The starting design was a 63-residue minibinder whose two helices lay against a largely helical patch on a putative outer membrane adhesin-like protein from Acaryochloris.

Target sequence: MPGLTVASTQSSDPSSIVIIDAAVDQYRYLLMSPLDGMAVHILNGQEDGIAQIVSLLKQHQRLSRLFLFCQGASSQLILGKTALSDTNLWMYADAIREWRHYFAQDAEILIHGCNLNTNRMGQALISWLGLLARVCVQVV

Starting binder sequence: DEKKKFKRFAKDVKKEFKEEFKDFSKYFKKKGGKSKKEYEEFMKLFEDMWNDFEEMVKEFKKQ

In silico complex, binder last:
Amino acid sequence: MPGLTVASTQSSDPSSIVIIDAAVDQYRYLLMSPLDGMAVHILNGQEDGIAQIVSLLKQHQRLSRLFLFCQGASSQLILGKTALSDTNLWMYADAIREWRHYFAQDAEILIHGCNLNTNRMGQALISWLGLLARVCVQVV
Amino acid sequence: DEKKKFKRFAKDVKKEFKEEFKDFSKYFKKKGGKSKKEYEEFMKLFEDMWNDFEEMVKEFKKQ
């Protein structure tokens, strides 16, 4: 069950990438981390982050993992100019469904830098992303 | 145009919820009900997402 099942796969293969939203403070911490072999992309804060992610995923296809660093409030995920929430996600659903084409079976999205998993509405948003993208989504 | 986009979203969600619930039911039957905690967690999550969906429909209709 994609999106509603916890994935526990850990892989260091080159089909993993990092995407960092421009609003993330101290994104240089990631440049100091051992991310060797993984492409790192930084979202433009002046544009819709959902659309930017689609464009970036197209470059990689059949990804096993996406490390997504983004700032979030308790019920919103900040991606570029977009503050994604359970009240507006329907506007982005078609775009998020396109993510499906670029993930391998049993792939996962690991969200870092936010606390969405600390409340019911944030957990629901994470689950909505998983449902739409057909990929396991976890907050780390 | 937004109304058409929302109707598509709602149609797809209803279909996907039905499919996810069906798949989960098959998965849980295979395990013979060994993980009651896992079942309860899924049902709680499923209900939360469905309630979110109903609120989206309600709010969209106010427009």

All structures and changes in binding described here were computed, not measured. On the binder's first helix, E2, K5, F6 and F9 gathered around target W90, V13 and F17 met target W128, and D12 and E16 paired with target R97. From the second helix, M49, D52, F53 and M56 surrounded W128, while F60 reached W90. Mutations always refer to the binder, and each round began from the best design so far, the incumbent.

Round 1 tried K5W/F42Y. K5 had rested against target W90 and M91 and hydrogen-bonded to the M91 backbone, whereas F42 had no lasting target contact. The predicted effect was a large reduction in binding. The variant could not be placed reliably on the target. Tryptophan may have fitted poorly where a flexible lysine had supplied a hydrogen bond, though F42Y could also have contributed.

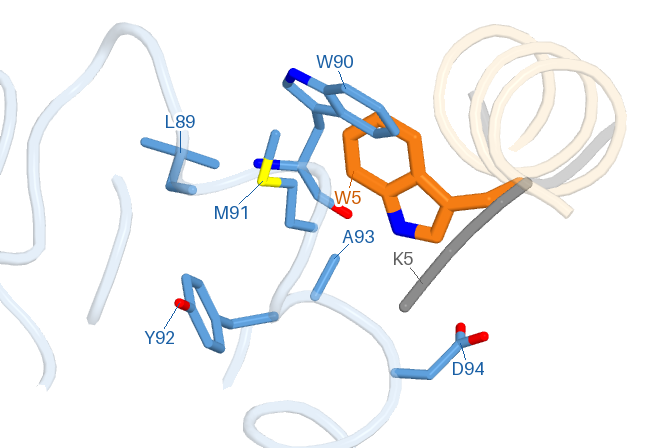
K5W laid onto the earlier pose near target W90 and M91, with the old side chain gray, the new one orange and target residues blue. In every panel, a dashed line is a polar contact in that particular model; only those that persist from model to model count as bonds in the text.

Round 2 introduced E16G/E20G. E16 had formed salt bridges with target R97 and R100, and E20 had grazed target L131. Modeling suggested that the binder lost affinity. The pose shifted, those salt bridges vanished, and binder R8 came close to the like-charged R97. Glycine probably both removed useful charge and loosened the helix.

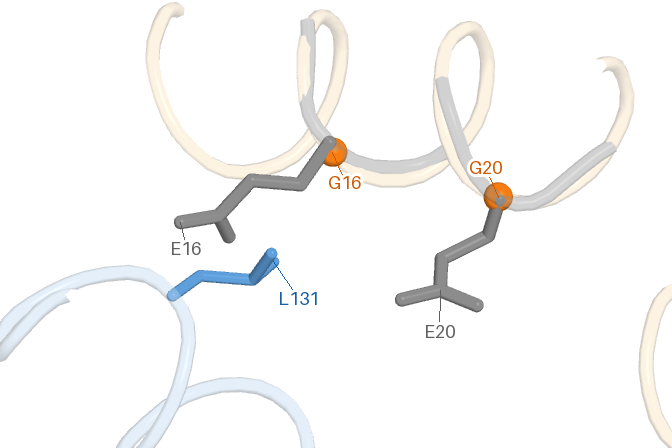
E16G/E20G near target L131, with the old binder laid onto the new pose.

Round 3 combined F6Y/R8L/E16Y/F42H. F6 had leaned on target W90, R8 had brushed target D94, E16 had held its arginine salt bridges, and F42 had made no stable contact. Predicted binding got much worse, and no dependable pose emerged. Losing the acid at position 16 was one plausible cause among the four changes.

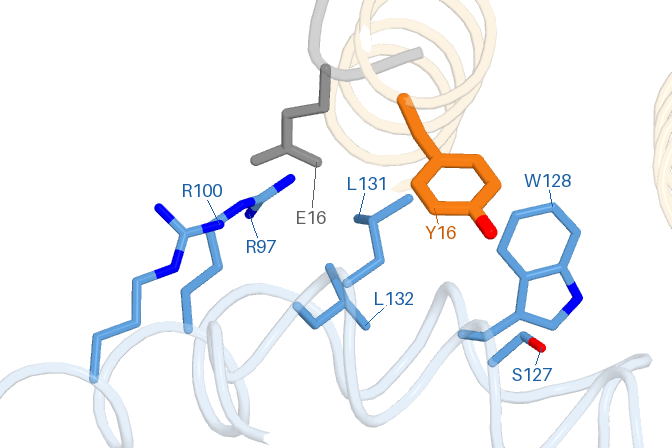
E16Y beside target R97, R100 and L131.

Round 4 tested K44Y/F53V. K44 had no regular partner on the target, while F53 had lain against target W128. The variant was predicted to fall far below the incumbent, with no well-defined binding mode. The much smaller valine may have left a gap beside W128, although its effect could not be separated from that of K44Y.

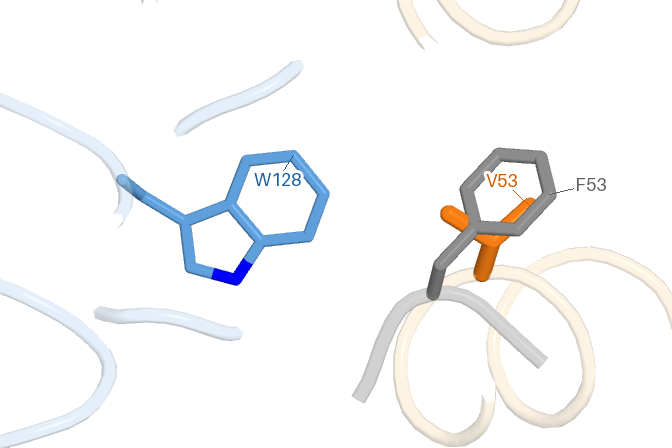
F53V beside target W128.

Round 5 made M49L/D52S. M49 had touched target S127, W128 and L131. D52 had hydrogen-bonded to W128 but also sat against the like-charged target D86. Predicted binding improved, and this variant became the incumbent. S52 kept the hydrogen bond without the opposing charge, L49 retained S127 and W128, and binder F9 now reached W128 too. Relief of repulsion and a snugger fit around the tryptophan were both reasonable explanations.

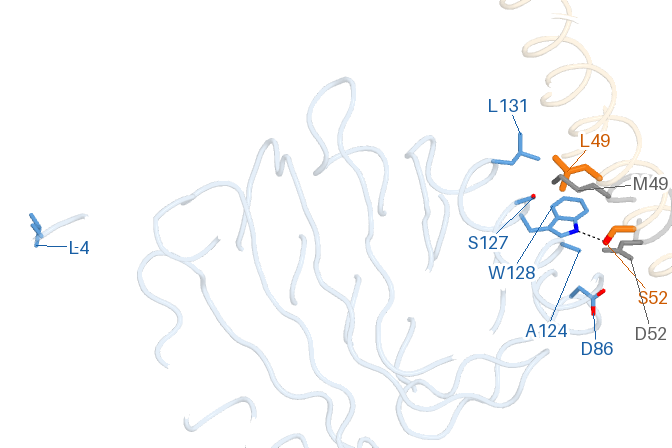
M49L/D52S among target D86, S127, W128 and L131.

Round 6 brought S35D/L45I. S35 lay in the binder's loop without a persistent target contact, and L45 had only skimmed target S127. Modeling suggested a gain in affinity, so both mutations were carried forward. D35 still had no partner, I45 still skimmed S127, and binder K44 moved near the like-charged target R120. These contacts did not explain the gain.

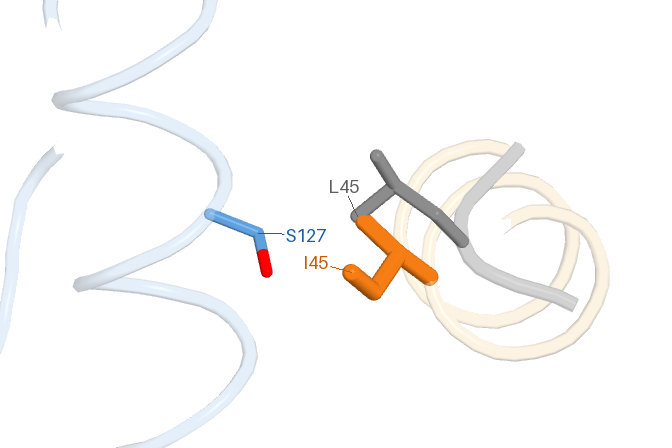
L45I beside target S127.

Round 7 examined F17Y/M56T. F17 had nestled against target W128 and L131, and M56 against L89 and W128. Computed binding got much worse. Y17 barely reached L131, T56 exchanged its nonpolar contacts for a hydrogen bond to the target D86 backbone, and a salt bridge between binder R8 and target D94 disappeared. The new hydrogen bond apparently could not repay the loss of packing around W128.

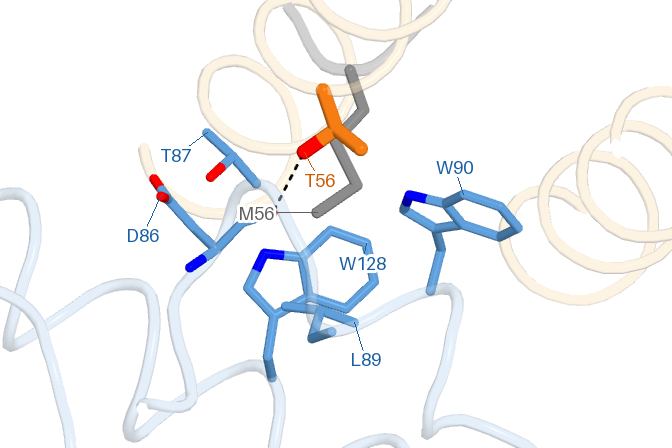
M56T near target D86, L89, W90 and W128.

Round 8 tried F9Y/E20Q. F9 had been lodged among target L89, W90, A93 and W128, and E20 had by now settled against L131. The variant was predicted to underperform the incumbent by a wide margin, and its placement was uncertain. Tyrosine's hydroxyl may have found neither room nor a partner in that nonpolar site, though E20Q could not be excluded as a cause.

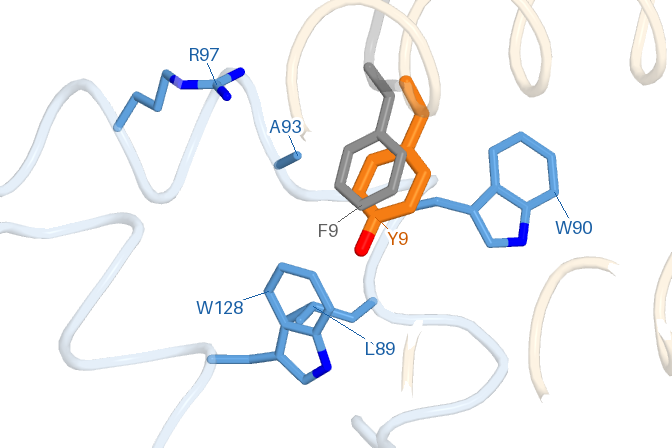
F9Y among target L89, W90, A93 and W128.

Round 9 paired R8K/L49N. R8 had formed the salt bridge to target D94, and L49 had covered target S127 and W128. The computed effect was a steep drop in binding. K8 preserved the salt bridge, but N49 left W128 and hydrogen-bonded to S127, while the contacts of binder D12 and E20 thinned. The polar side chain at position 49 was the likelier cause.

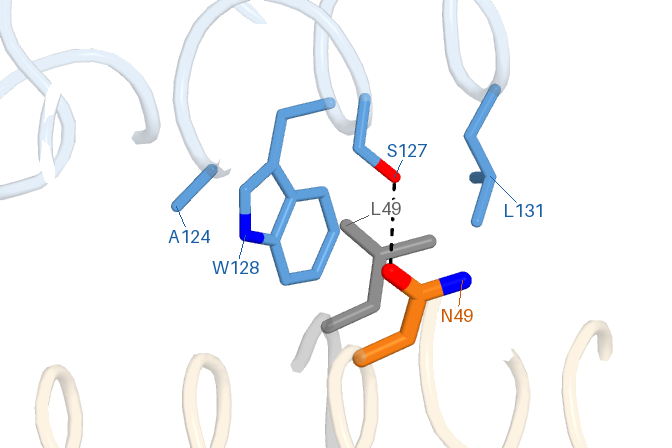
L49N near target S127 and W128.

Round 10 introduced E2L/E20L. E2 had rested on target W90, and E20 on target L131. Modeling suggested that affinity rose, and the variant replaced the incumbent. Both leucines kept those partners, binder M56 gained contact with W90, and K44 no longer crowded R120. Leucine presumably suited these greasy surfaces better than a charged glutamate had.

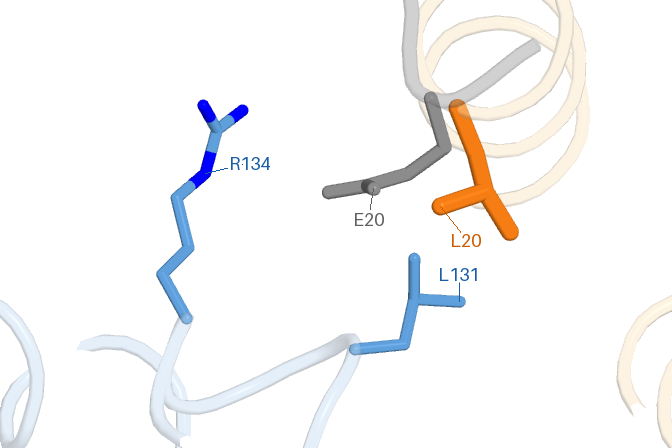
E20L beside target L131 and R134.

Round 11 tested F9E/E19Q. F9 had spanned the site between the target's two tryptophans, and E19 had formed a salt bridge with target R134. Predicted binding became far weaker. The binder adopted a different pose, in which neither new residue held on to the target. A carboxylate was probably too costly to bury in place of the phenyl ring, and the R134 pairing was lost as well.

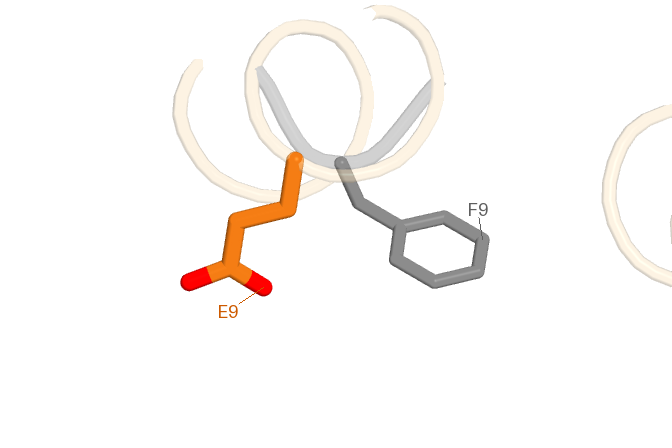
F9E, with the old binder laid onto the new pose and no target residue close enough to draw.

Round 12 made D12E/L49M. D12 had formed a salt bridge with target R97 while lying near the like-charged D94, and L49 had contacted S127 and W128. The variant underperformed the incumbent in the predictions. E12 still touched R97 but lost the salt bridge, and M49 regained contact with L131. The lost ion pair may have mattered, or leucine may simply have fitted better, as round 5 also hinted.

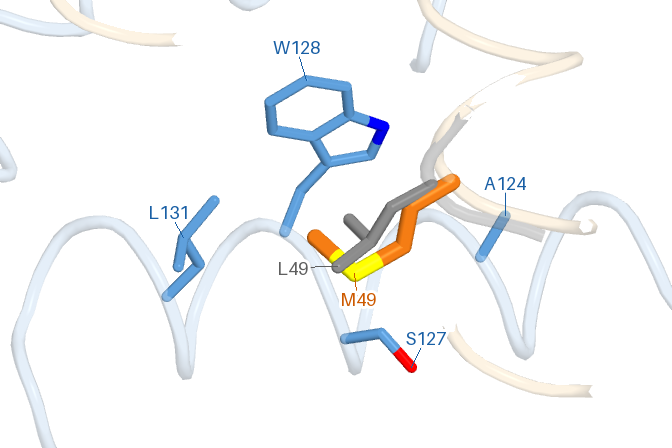
L49M near target S127, W128 and L131.

Round 13 examined D23N/E47Q, at positions where neither acid had engaged the target. The predicted effect was about neutral, and the incumbent stayed. The amides made no lasting contacts either, suggesting that these charges mattered little to the interface.

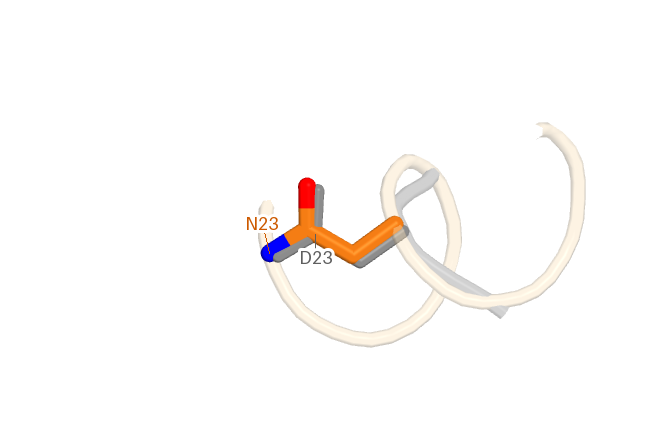
D23N, with no target residue near enough to be shown.

Round 14 combined K7E/E16D/K44D/D48N. K7 had no target partner, and E16 had paired with target R97 and R100 while touching L131. K44 had hydrogen-bonded to target Q123, and D48 had formed a salt bridge with R120. Modeling suggested stronger binding, and all four mutations were kept. D44 took over the R120 salt bridge, freeing N48 to hydrogen-bond to the R120 backbone and lie against R120 and A124. D16 retained R97 and L131 but not R100, D12 lost its salt bridge, and E7 remained unpartnered. The better match around R120 was a plausible source of the gain, though no mutation was tested alone.

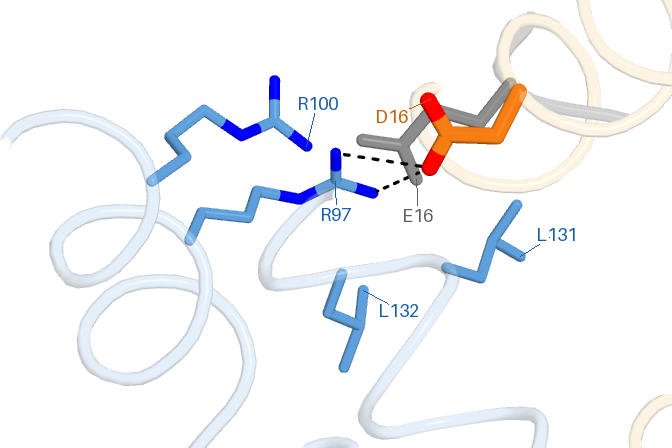
E16D near target R97, R100 and L131.

Round 15 tried D44Q/N48Y, replacing the residues that held the R120 side chain and backbone. Predicted binding got much worse. Q44 lost touch with the target, Y48 lay against R120 without the hydrogen bond, and binder F17 slipped off W128. Aromatic bulk seemed a poor substitute for the polar pair.

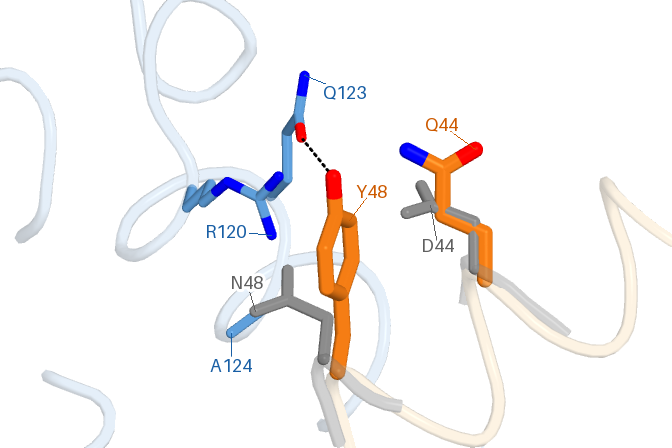
D44Q/N48Y near target R120, Q123 and A124.

Round 16 tested F9Y/V13L/D44E/N48D. F9 and V13 had both contacted target W128, with F9 also meeting L89, W90 and A93, while D44 and N48 had held R120. The variant was predicted to trail the incumbent badly, and no trustworthy pose was found. As in round 8, tyrosine at position 9 was a suspect, but a bulkier residue 13 or the altered pair at R120 could have shared the blame.

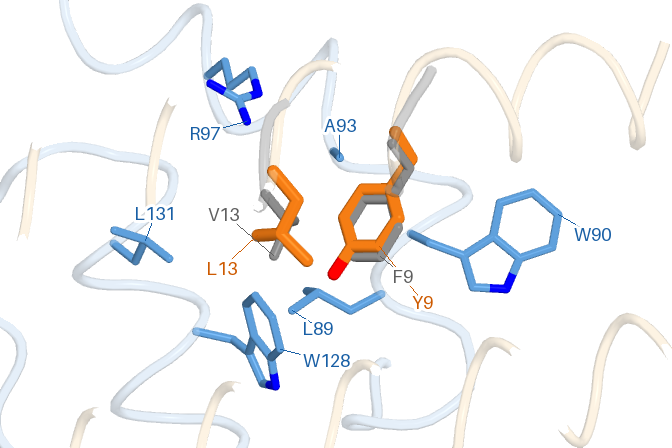
F9Y/V13L among target L89, W90, A93, W128 and L131.

The best design overall came from round 14 and carried E2L/K7E/E16D/E20L/S35D/K44D/L45I/D48N/M49L/D52S. Its interface was modeled with confidence, and it was predicted to bind far better than the starting design.

Final binder sequence: DLKKKFERFAKDVKKDFKELFKDFSKYFKKKGGKDKKEYEEFMDIFENLWNSFEEMVKEFKKQ

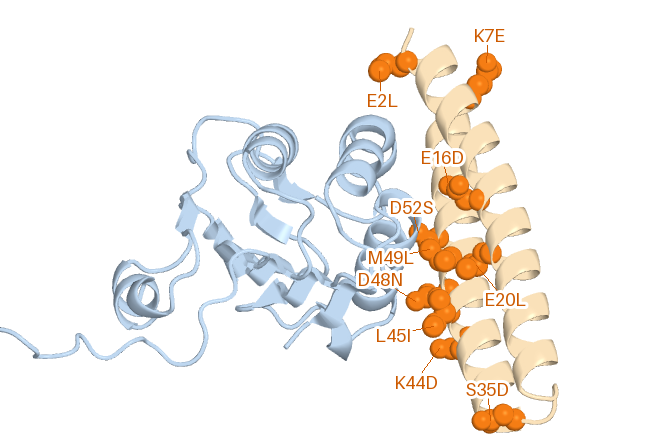
The final complex, with the target pale blue, the binder pale orange and side chains that differ from the start as orange spheres.

Because mutations always came in groups, preferences at single positions remained inferences. Above all, the predictions favored nonpolar cover for target W90 and W128. Binder L2, F6 and F60 lay against W90, with K5 alongside bonding to the M91 backbone. V13, F17, L49 and F53 enclosed W128, while F9 and M56 bridged both tryptophans. A small, neutral S52 hydrogen-bonded to W128 without opposing target D86.

Around this core, the predictions favored complementary charges: binder R8 for target D94, D16 for R97, E19 for R134, and D44 for R120, with the amide of N48 bonding to the R120 backbone. They disfavored variants that put tyrosine or glutamate at position 9, shrank F53, made positions 17, 49 or 56 more polar, placed large aromatics at 5 or 48, or removed the acid at 16 or 44.